Designing an antibody Fv against a Dysgonomonas STAS-like protein

The starting design is an antibody Fv directed at a largely helical surface of a STAS-like domain-containing protein from Dysgonomonas. All structures and binding effects here, however plausible, are computed predictions rather than measurements.

Target sequence: MKISNIIKSNLAITYQQGEKVRDRIIKKLYHGKRATVDCGGLICMTTHFLYPITDLVLLYPKEYLEKHIRFTNISKSNADLLRRCIDNTLKLKESDT

Starting Fv: VH: QVQLVQSGAEVKKPGSSVKVSCKASGGTLLVFRTSWVRQAPGQGLEWMGWIFLVFGRTNYAQKFQGRVIITADESSNTAYMELNSLKSEDTAVYYCAKTPLGSLRKQKGLFMRGLDIWGQGTMVTVSS VL: DIVLTQTPLSLPVSLGDQASISCRSSQSLLKNNGYNLLHWYLQKPGQSPKLLIYKASNRASGVPDRFSGSGSGTDFTLKISRVEAEDLGVYFCSQDLQYAQLTFGAGTKLELK

The predicted pose of the binder on its target:
Amino acid sequence: MKISNIIKSNLAITYQQGEKVRDRIIKKLYHGKRATVDCGGLICMTTHFLYPITDLVLLYPKEYLEKHIRFTNISKSNADLLRRCIDNTLKLKESDT
Amino acid sequence: QVQLVQSGAEVKKPGSSVKVSCKASGGTLLVFRTSWVRQAPGQGLEWMGWIFLVFGRTNYAQKFQGRVIITADESSNTAYMELNSLKSEDTAVYYCAKTPLGSLRKQKGLFMRGLDIWGQGTMVTVSS
Amino acid sequence: DIVLTQTPLSLPVSLGDQASISCRSSQSLLKNNGYNLLHWYLQKPGQSPKLLIYKASNRASGVPDRFSGSGSGTDFTLKISRVEAEDLGVYFCSQDLQYAQLTFGAGTKLELK
């Protein structure tokens, strides 16, 4: 699945855009499929966009997500941002059980 | 915006069953908990249970355990509540309502709770 | 089960009055993360309930600022600074501290004198 096609933009900046991508990932996982998330063609990617996606660690074990979700064509800076968003979300997970 | 639209009113005899539907639009029911809440005429609200379809999880209020079956169908984006062995005291309006998925970091607080969107309600009348 | 006790059960008002509704919980609703899992709903005549206040003090989208929620632990209050005709109906508090044990207060009917 290509992010720019899902959000119909090269700018991945809003929470609502992130929710659309999250929902597509959840549908793939529900049907027993792997999700390949293609970041190609994006000009920017923000924490607002990423947080709905990284919230998946509230629903699934991190190891499951690492096995079933792949990000492709992602810049080093955006990959680092993604990792930071995951880490921040995991700090919150212990307070919602 | 998510909307929940329920099936029409029903009249049932004691001892029978009813199955109420709740169709979601504007979002997938995979990403939120769908609760069922009833209200007898002139009375307060009574939580019956919820379904979280993405994990195939259900949870029932103790009062309804053994009589209520809550299901959902992803392909039709519809949740269902079936109540068995109906009695006259089961006469009520039955609501579906949703709890949003995950934490909402941009609103006050890290977690969104409560039932933020409700269906229009379904009147179920149980009479001889 | 967590019992929620609302007072008063009926609250007659004139338009423009300030109104105050109490909800008391049999157990603390304060989570370790500092949030109180107490919510307020308004049910207008002939309508479904609508979320008014979530987590004790946060107004839901579209809710006027004349509504405010306060309290922590076991004692919670909903206030309406100036009652308008569209505010009439039944107010319910609810808790979802434990997902398997959601409960509602009995309701407070806000009605004209």
């Amino acid at each position: 699945m290509k992010i720019s096609n899902i959000i119909k933009s090269n700018l991945a900046i809003t929470y609502q855009q992130g929710e659309k991508v999250r929902d597509r990932i959840i549908k793939k996982l529900y049907h027993g499929k792997r999700a390949t998330v293609d970041c190609g063609g994006l000009i920017c990617m923000t924490t607002h966009f990423l947080y709905p996606i990284t919230d998946l660690v509230l629903l699934y074990p991190k190891e499951y997500l690492e096995k079933h979700i792949r990000f492709t064509n992602i810049s080093k800076s955006n990959a680092d941002l993604l990792r930071r968003c995951i880490d921040n979300t995991l700090k919150l997970k212990e307070s919602d059980t | 915006q998510v909307q929940l639209v329920q099936s029409g009113a029903e009249v049932k005899k004691p001892g029978s069953s009813v199955k109420v539907s709740c169709k979601a639009s504007g979002g997938t029911l995979l990403v939120f908990r769908t609760s069922w809440v009833r209200q007898a005429p002139g009375q307060g609200l009574e939580w019956m249970g919820w379904i979280f379809l993405v994990f195939g999880r259900t949870n029932y209020a103790q009062k309804f355990q053994g009589r209520v079956i809550i299901t959902a169908d992803e392909s039709s984006n519809t949740a269902y509540m079936e109540l068995n062995s109906l009695k006259s005291e089961d006469t009520a309006v039955y609501y579906c309502a949703k709890t949003p998925l995950g934490s909402l970091r941009k609103q006050k607080g890290l977690f969104m709770r409560g039932l933020d969107i409700w269906g229009q309600g379904t009147m179920v009348t149980v009479s001889s | 089960d967590i019992v929620l006790t609302q007072t008063p059960l009926s609250l007659p008002v004139s338009l423009g009055d300030q109104a105050s509704i109490s909800c008391r919980s049999s157990q603390s609703l304060l989570k370790n993360n500092g949030y109180n899992l107490l919510h307020w709903y308004l049910q207008k005549p002939g309508q479904s309930p609508k979320l008014l206040i979530y987590k004790a003090s946060n107004r839901a989208s579209g809710v006027p600022d004349r509504f405010s929620g306060s309290g922590s632990g076991t004692d919670f209050t909903l206030k309406i600074s100036r009652v308008e005709a569209e505010d009439l109906g039944v107010y319910f508090c609810s808790q979802d501290l434990q997902y398997a044990q959601l409960t509602f207060g009995a309701g407070t009917k806000l009605e004209l004198k």

Numbering is sequential along each chain. The heavy chain makes the main contacts. In CDR-H1, T28 meets target D23, L30 lies against I26, K27 and Y30, and V31 joins it at I26. CDR-H2 F52 and F55 cover target L59, while framework E74 hydrogen-bonds to target H31. In CDR-H3, L101 touches target R22 and L59, and R105 forms a salt bridge with target D55. Each round is compared with the incumbent, the best design so far.

1. Q: What does heavy-chain L30->Q / F111->P do? A: It brings a large predicted loss, and the Fv cannot be placed reliably. L30 sat against target I26, K27 and Y30, while CDR-H3 F111 had no lasting contact. Glutamine may be too polar for that patch, but proline could also distort its loop.

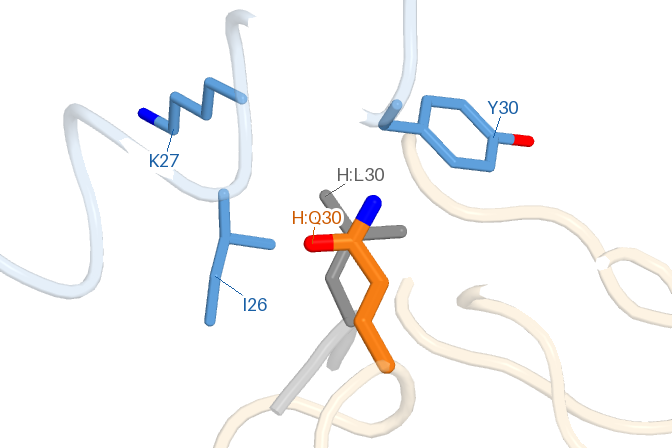
Heavy-chain L30->Q beside target I26, K27 and Y30, with the old side chain gray, the new one orange and target residues blue. In every panel, a dashed line is a polar contact in that particular model; the discussion ignores those that don't recur across predictions.

2. Q: How does heavy-chain L30->R fare alone? A: It is predicted to destabilize the complex severely, again leaving the pose uncertain. Leucine probably suits the nonpolar parts of target I26, K27 and Y30, whereas arginine would bring positive charge next to K27.

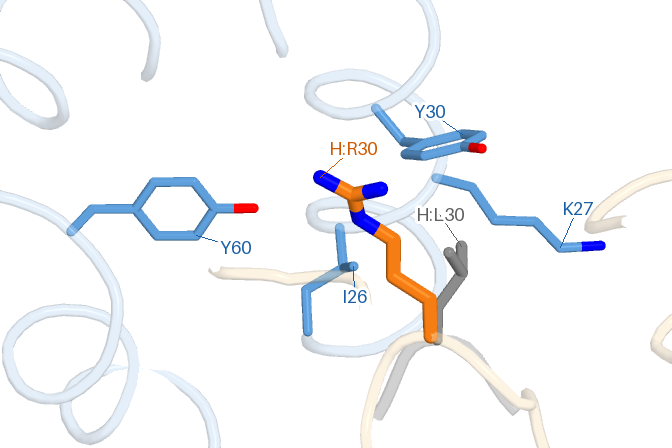
Heavy-chain L30->R, overlaid on the earlier pose, with target I26, K27, Y30 and Y60.

3. Q: What about light-chain K31->Y, in CDR-L1? A: The result is a predicted loss. Lysine grazed target S95 and D96, and tyrosine holds no contact. The Fv shifts, and heavy-chain F55 and L101 leave target Y60 and L59. A positive charge near D96 may have helped.

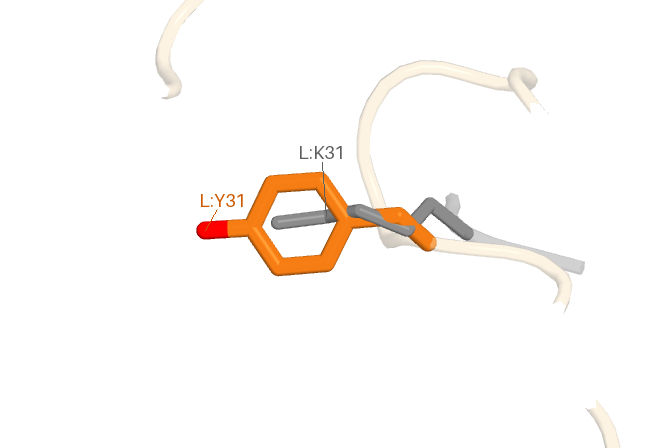
Light-chain K31->Y, with no target residue close enough to draw.

4. Q: What follows from heavy-chain Q107->H, in CDR-H3? A: A predicted gain makes this the incumbent. Glutamine had no regular partner, and histidine only brushes target E19. The Fv moves, giving heavy-chain G102 and L104 backbone hydrogen bonds to target R22 and D55. These may explain more than the histidine's own contact does.

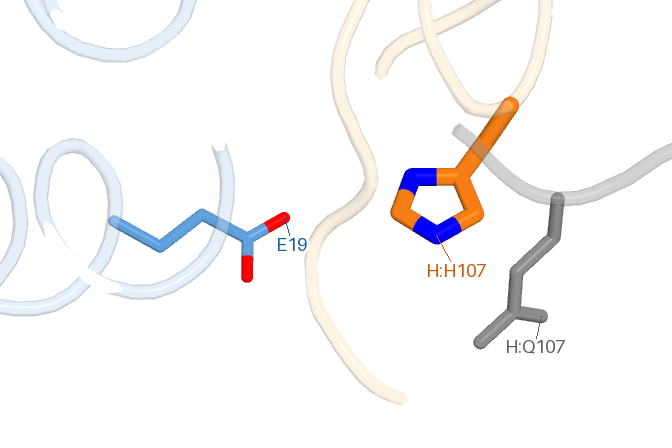
Heavy-chain Q107->H with target E19.

5. Q: How does heavy-chain V31->L compare? A: It is predicted to destabilize the complex. Both side chains touch target D23 and I26, and heavy-chain K106 even gains a salt bridge to target E19. The contacts do not explain the loss, though the smaller valine may fit better.

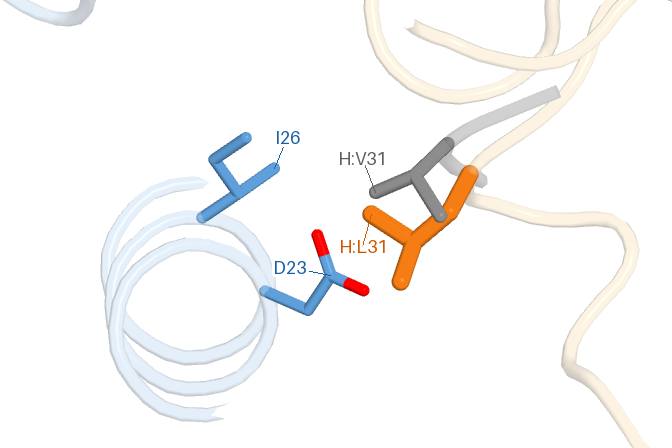
Heavy-chain V31->L with target D23 and I26.

6. Q: What comes of heavy-chain L53->E / light-chain N33->D? A: The pair is predicted to stabilize the complex and is carried forward. In CDR-H2, glutamate keeps leucine's contact with target Y30 and adds a hydrogen bond, a natural match for a tyrosine hydroxyl. Light-chain N33 skimmed target D96, while aspartate sits near the like-charged target E94. The hydrogen bond looks the likelier benefit, but the pose shifts and neither mutation is tested alone.

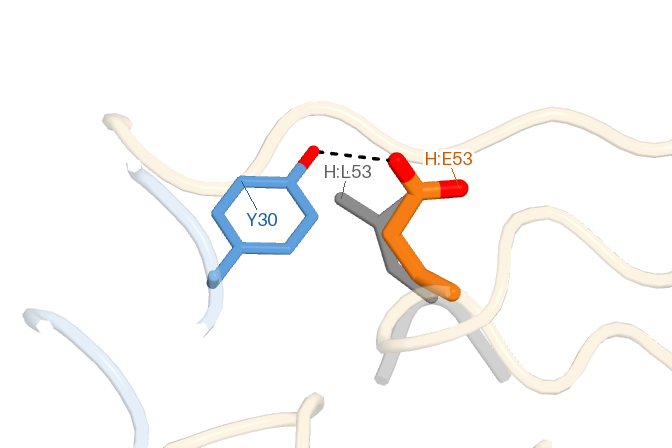
Heavy-chain L53->E with target Y30.

7. Q: What is the effect of light-chain Y35->S, in CDR-L1? A: It gives a predicted loss. Neither residue steadily touches the target, yet the Fv shifts and heavy-chain F52 leaves target L59. The ring may support the neighbouring loops.

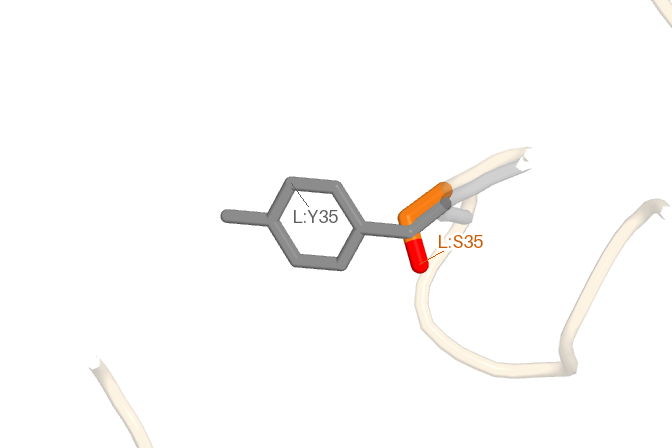
Light-chain Y35->S, with no target residue within drawing range.

8. Q: And heavy-chain G27->S / light-chain L37->N? A: The predicted loss is large. G27, in CDR-H1, lightly touched target D23, and serine loses that touch as the pose moves. Light-chain position 37, in CDR-L1, has no stable contact either way. So small a contact change leaves the loss unexplained.

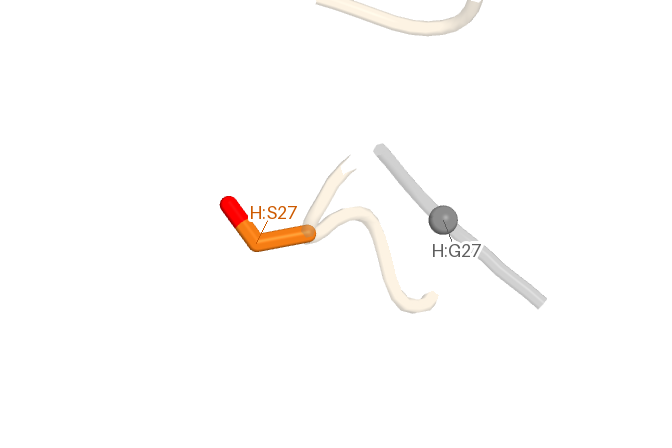
Heavy-chain G27->S, with no target residue near enough to show.

9. Q: Where does heavy-chain R113->N / light-chain L37->M lead? A: It leads to a predicted loss. In the incumbent, CDR-H3 R113 forms a salt bridge with target D96, which neutral asparagine cannot keep. Methionine, like leucine, stays off the target. The Fv shifts, and heavy-chain L30 loses target I26.

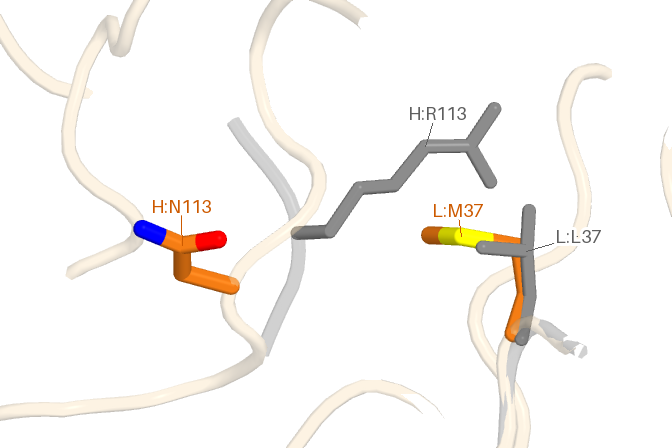
Heavy-chain R113->N / light-chain L37->M, with no target residue close enough to draw.

10. Q: What does heavy-chain R113->L do by itself? A: This too is predicted to destabilize the complex. The bridge to target D96 disappears, and heavy-chain L30 again slips from target I26. Similar results with polar and nonpolar replacements suggest that arginine's charge helps hold this pose.

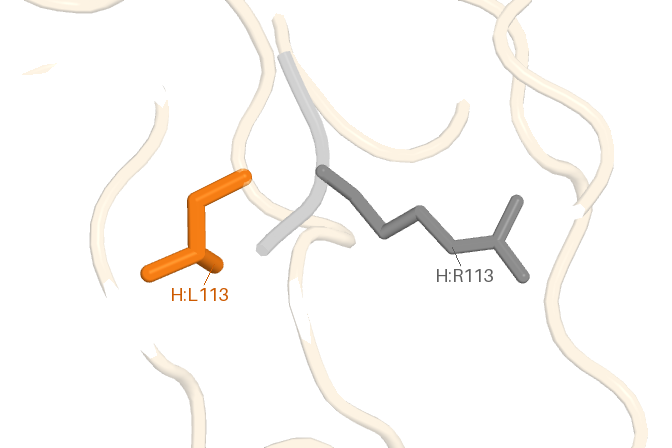
Heavy-chain R113->L, with no target residue within drawing range.

11. Q: How does heavy-chain L30->M / F111->Y turn out? A: A large predicted loss results, with no dependable pose. L30 covered target I26, K27 and Y30, and F111 now rests on target L58 in the incumbent. Methionine is nonpolar but unbranched, and tyrosine adds a hydroxyl at a hydrophobic contact. Either could be responsible.

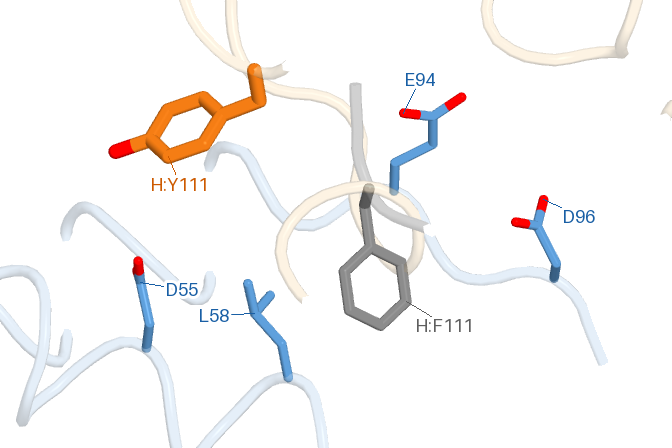
Heavy-chain F111->Y, overlaid on the earlier pose, with target D55, L58, E94 and D96.

12. Q: What happens with heavy-chain G109->N, in CDR-H3? A: It is predicted to destabilize the complex sharply, and the placement becomes uncertain. Glycine had no consistent target contact, so the cause may lie in the loop's shape.

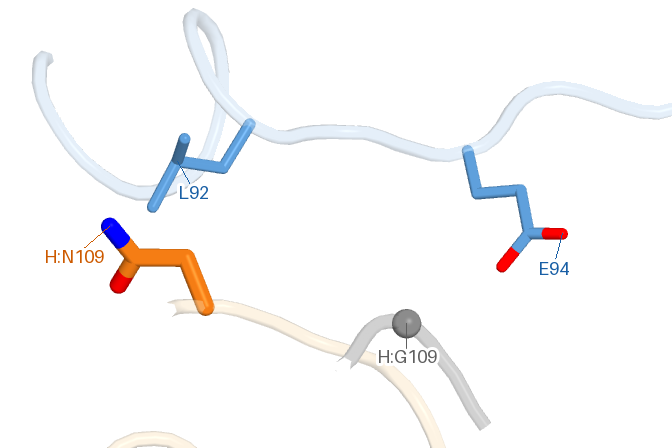
Heavy-chain G109->N, overlaid on the earlier pose, with target L92 and E94.

13. Q: And heavy-chain G109->P / light-chain Y99->F? A: Predicted stability is essentially unchanged, and the incumbent stays. Proline just reaches target L92, heavy-chain L101 gains target L58, and CDR-L3 position 99 remains out of contact. Glycine is therefore not strictly required at 109, although why proline is tolerated here and asparagine was not is unclear.

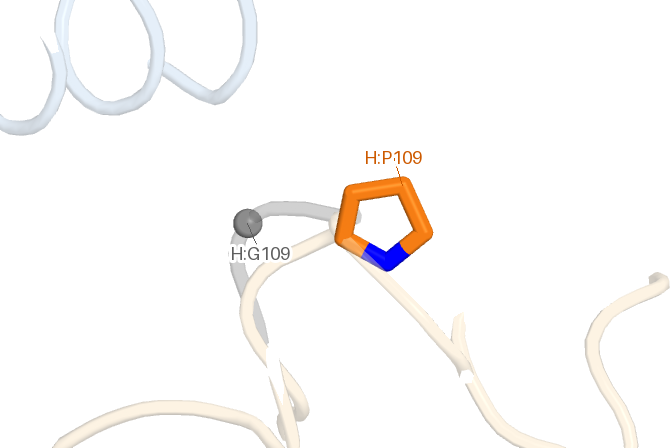
Heavy-chain G109->P, with no target residue near enough to show.

14. Q: What does heavy-chain L30->D / R113->Y bring? A: It brings a large predicted loss and no trustworthy pose. Short, charged aspartate seems a poor substitute for leucine against target I26, K27 and Y30, and tyrosine cannot form a salt bridge with target D96. Both may contribute.

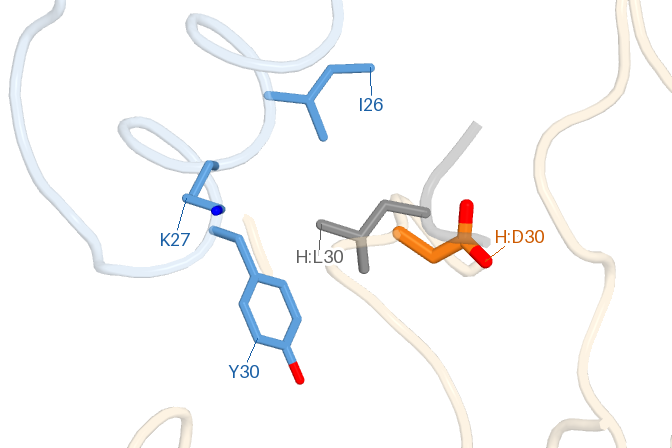
Heavy-chain L30->D with target I26, K27 and Y30.

15. Q: How does heavy-chain G27->N / light-chain K31->E fare? A: The pair is predicted to destabilize the complex greatly, leaving the pose unresolved. G27 brushed target D23, and light-chain K31 forms a salt bridge with target D96 in the incumbent. Glutamate would plausibly repel D96, though replacing the glycine may matter too.

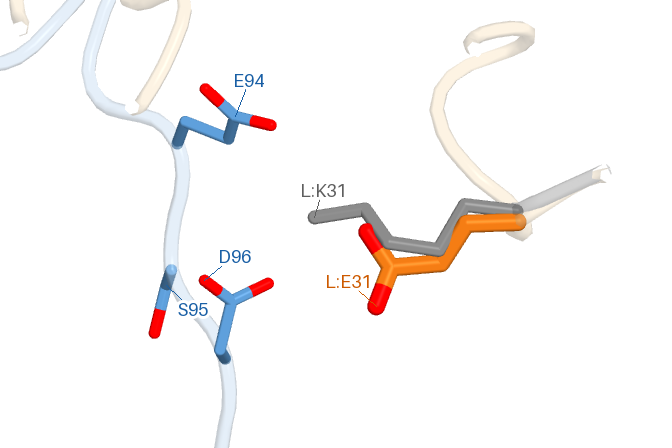
Light-chain K31->E, overlaid on the earlier pose, with target E94, S95 and D96.

16. Q: What about heavy-chain R105->D / L110->M, both in CDR-H3? A: They yield a predicted gain and become the incumbent. Arginine's salt bridge to target D55, hydrogen bond to T89 and contact with Y51 all go. Neither aspartate nor either residue at 110 holds a target contact. As the Fv shifts, heavy-chain K106 meets target Y51 and F111 meets target L92. This repacking may outweigh the lost bonds, but neither mutation can be credited alone.

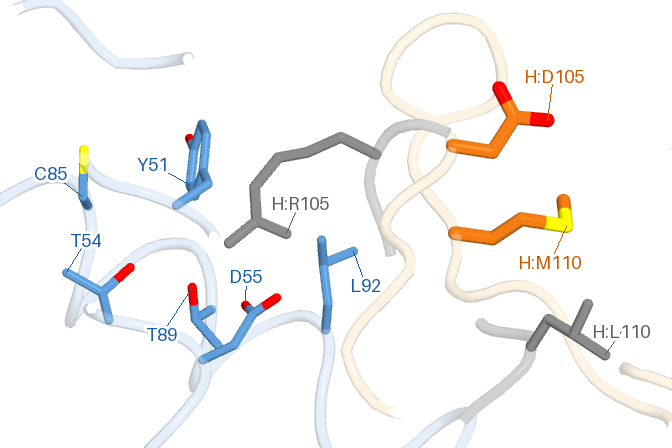
Heavy-chain R105->D / L110->M with target Y51, T54, D55, C85, T89 and L92.

This last incumbent is the best design overall, a large predicted gain over the start with a confidently modelled interface. It carries heavy-chain L53->E / R105->D / Q107->H / L110->M and light-chain N33->D.

Final Fv: VH: QVQLVQSGAEVKKPGSSVKVSCKASGGTLLVFRTSWVRQAPGQGLEWMGWIFEVFGRTNYAQKFQGRVIITADESSNTAYMELNSLKSEDTAVYYCAKTPLGSLDKHKGMFMRGLDIWGQGTMVTVSS VL: DIVLTQTPLSLPVSLGDQASISCRSSQSLLKNDGYNLLHWYLQKPGQSPKLLIYKASNRASGVPDRFSGSGSGTDFTLKISRVEAEDLGVYFCSQDLQYAQLTFGAGTKLELK

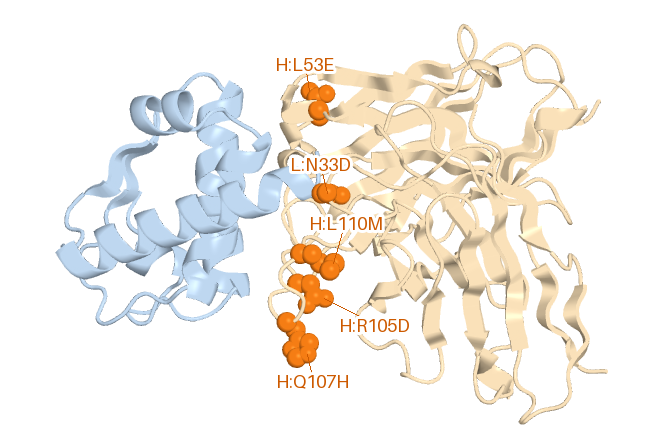
The final complex, with the target pale blue, the binder pale orange and side chains that differ from the start as orange spheres.

What does this target want? The predictions favor nonpolar side chains on the helix bearing target I26, K27 and Y30: leucine at heavy-chain 30, and valine at 31 and 54. Every variant replacing L30 shows a large predicted loss, though only arginine is tested alone. Beside them, the favored design has heavy-chain T28 at target D23, and glutamates at 53 and 74 hydrogen-bonding to target Y30 and H31.

Target Y51, L58, L59, Y60 and L92 take mostly aromatic and aliphatic partners, namely heavy-chain F52, F55, L101, L104 and F111, with K106 also lying against Y51. Light-chain D33 and Y35 finish against target S95. Histidine is favored over glutamine at heavy-chain 107, apparently through the pose it encourages.

The predictions also favor keeping heavy-chain R113 and light-chain K31 positive, although their bridges to target D96 are not among the final design's main contacts. They disfavor charge at heavy-chain 30, leucine at 31, asparagine at 109 and serine at light-chain 35, and, less certainly, replacing heavy-chain G27. A salt bridge is not always worth keeping, since the best design does without the one to target D55.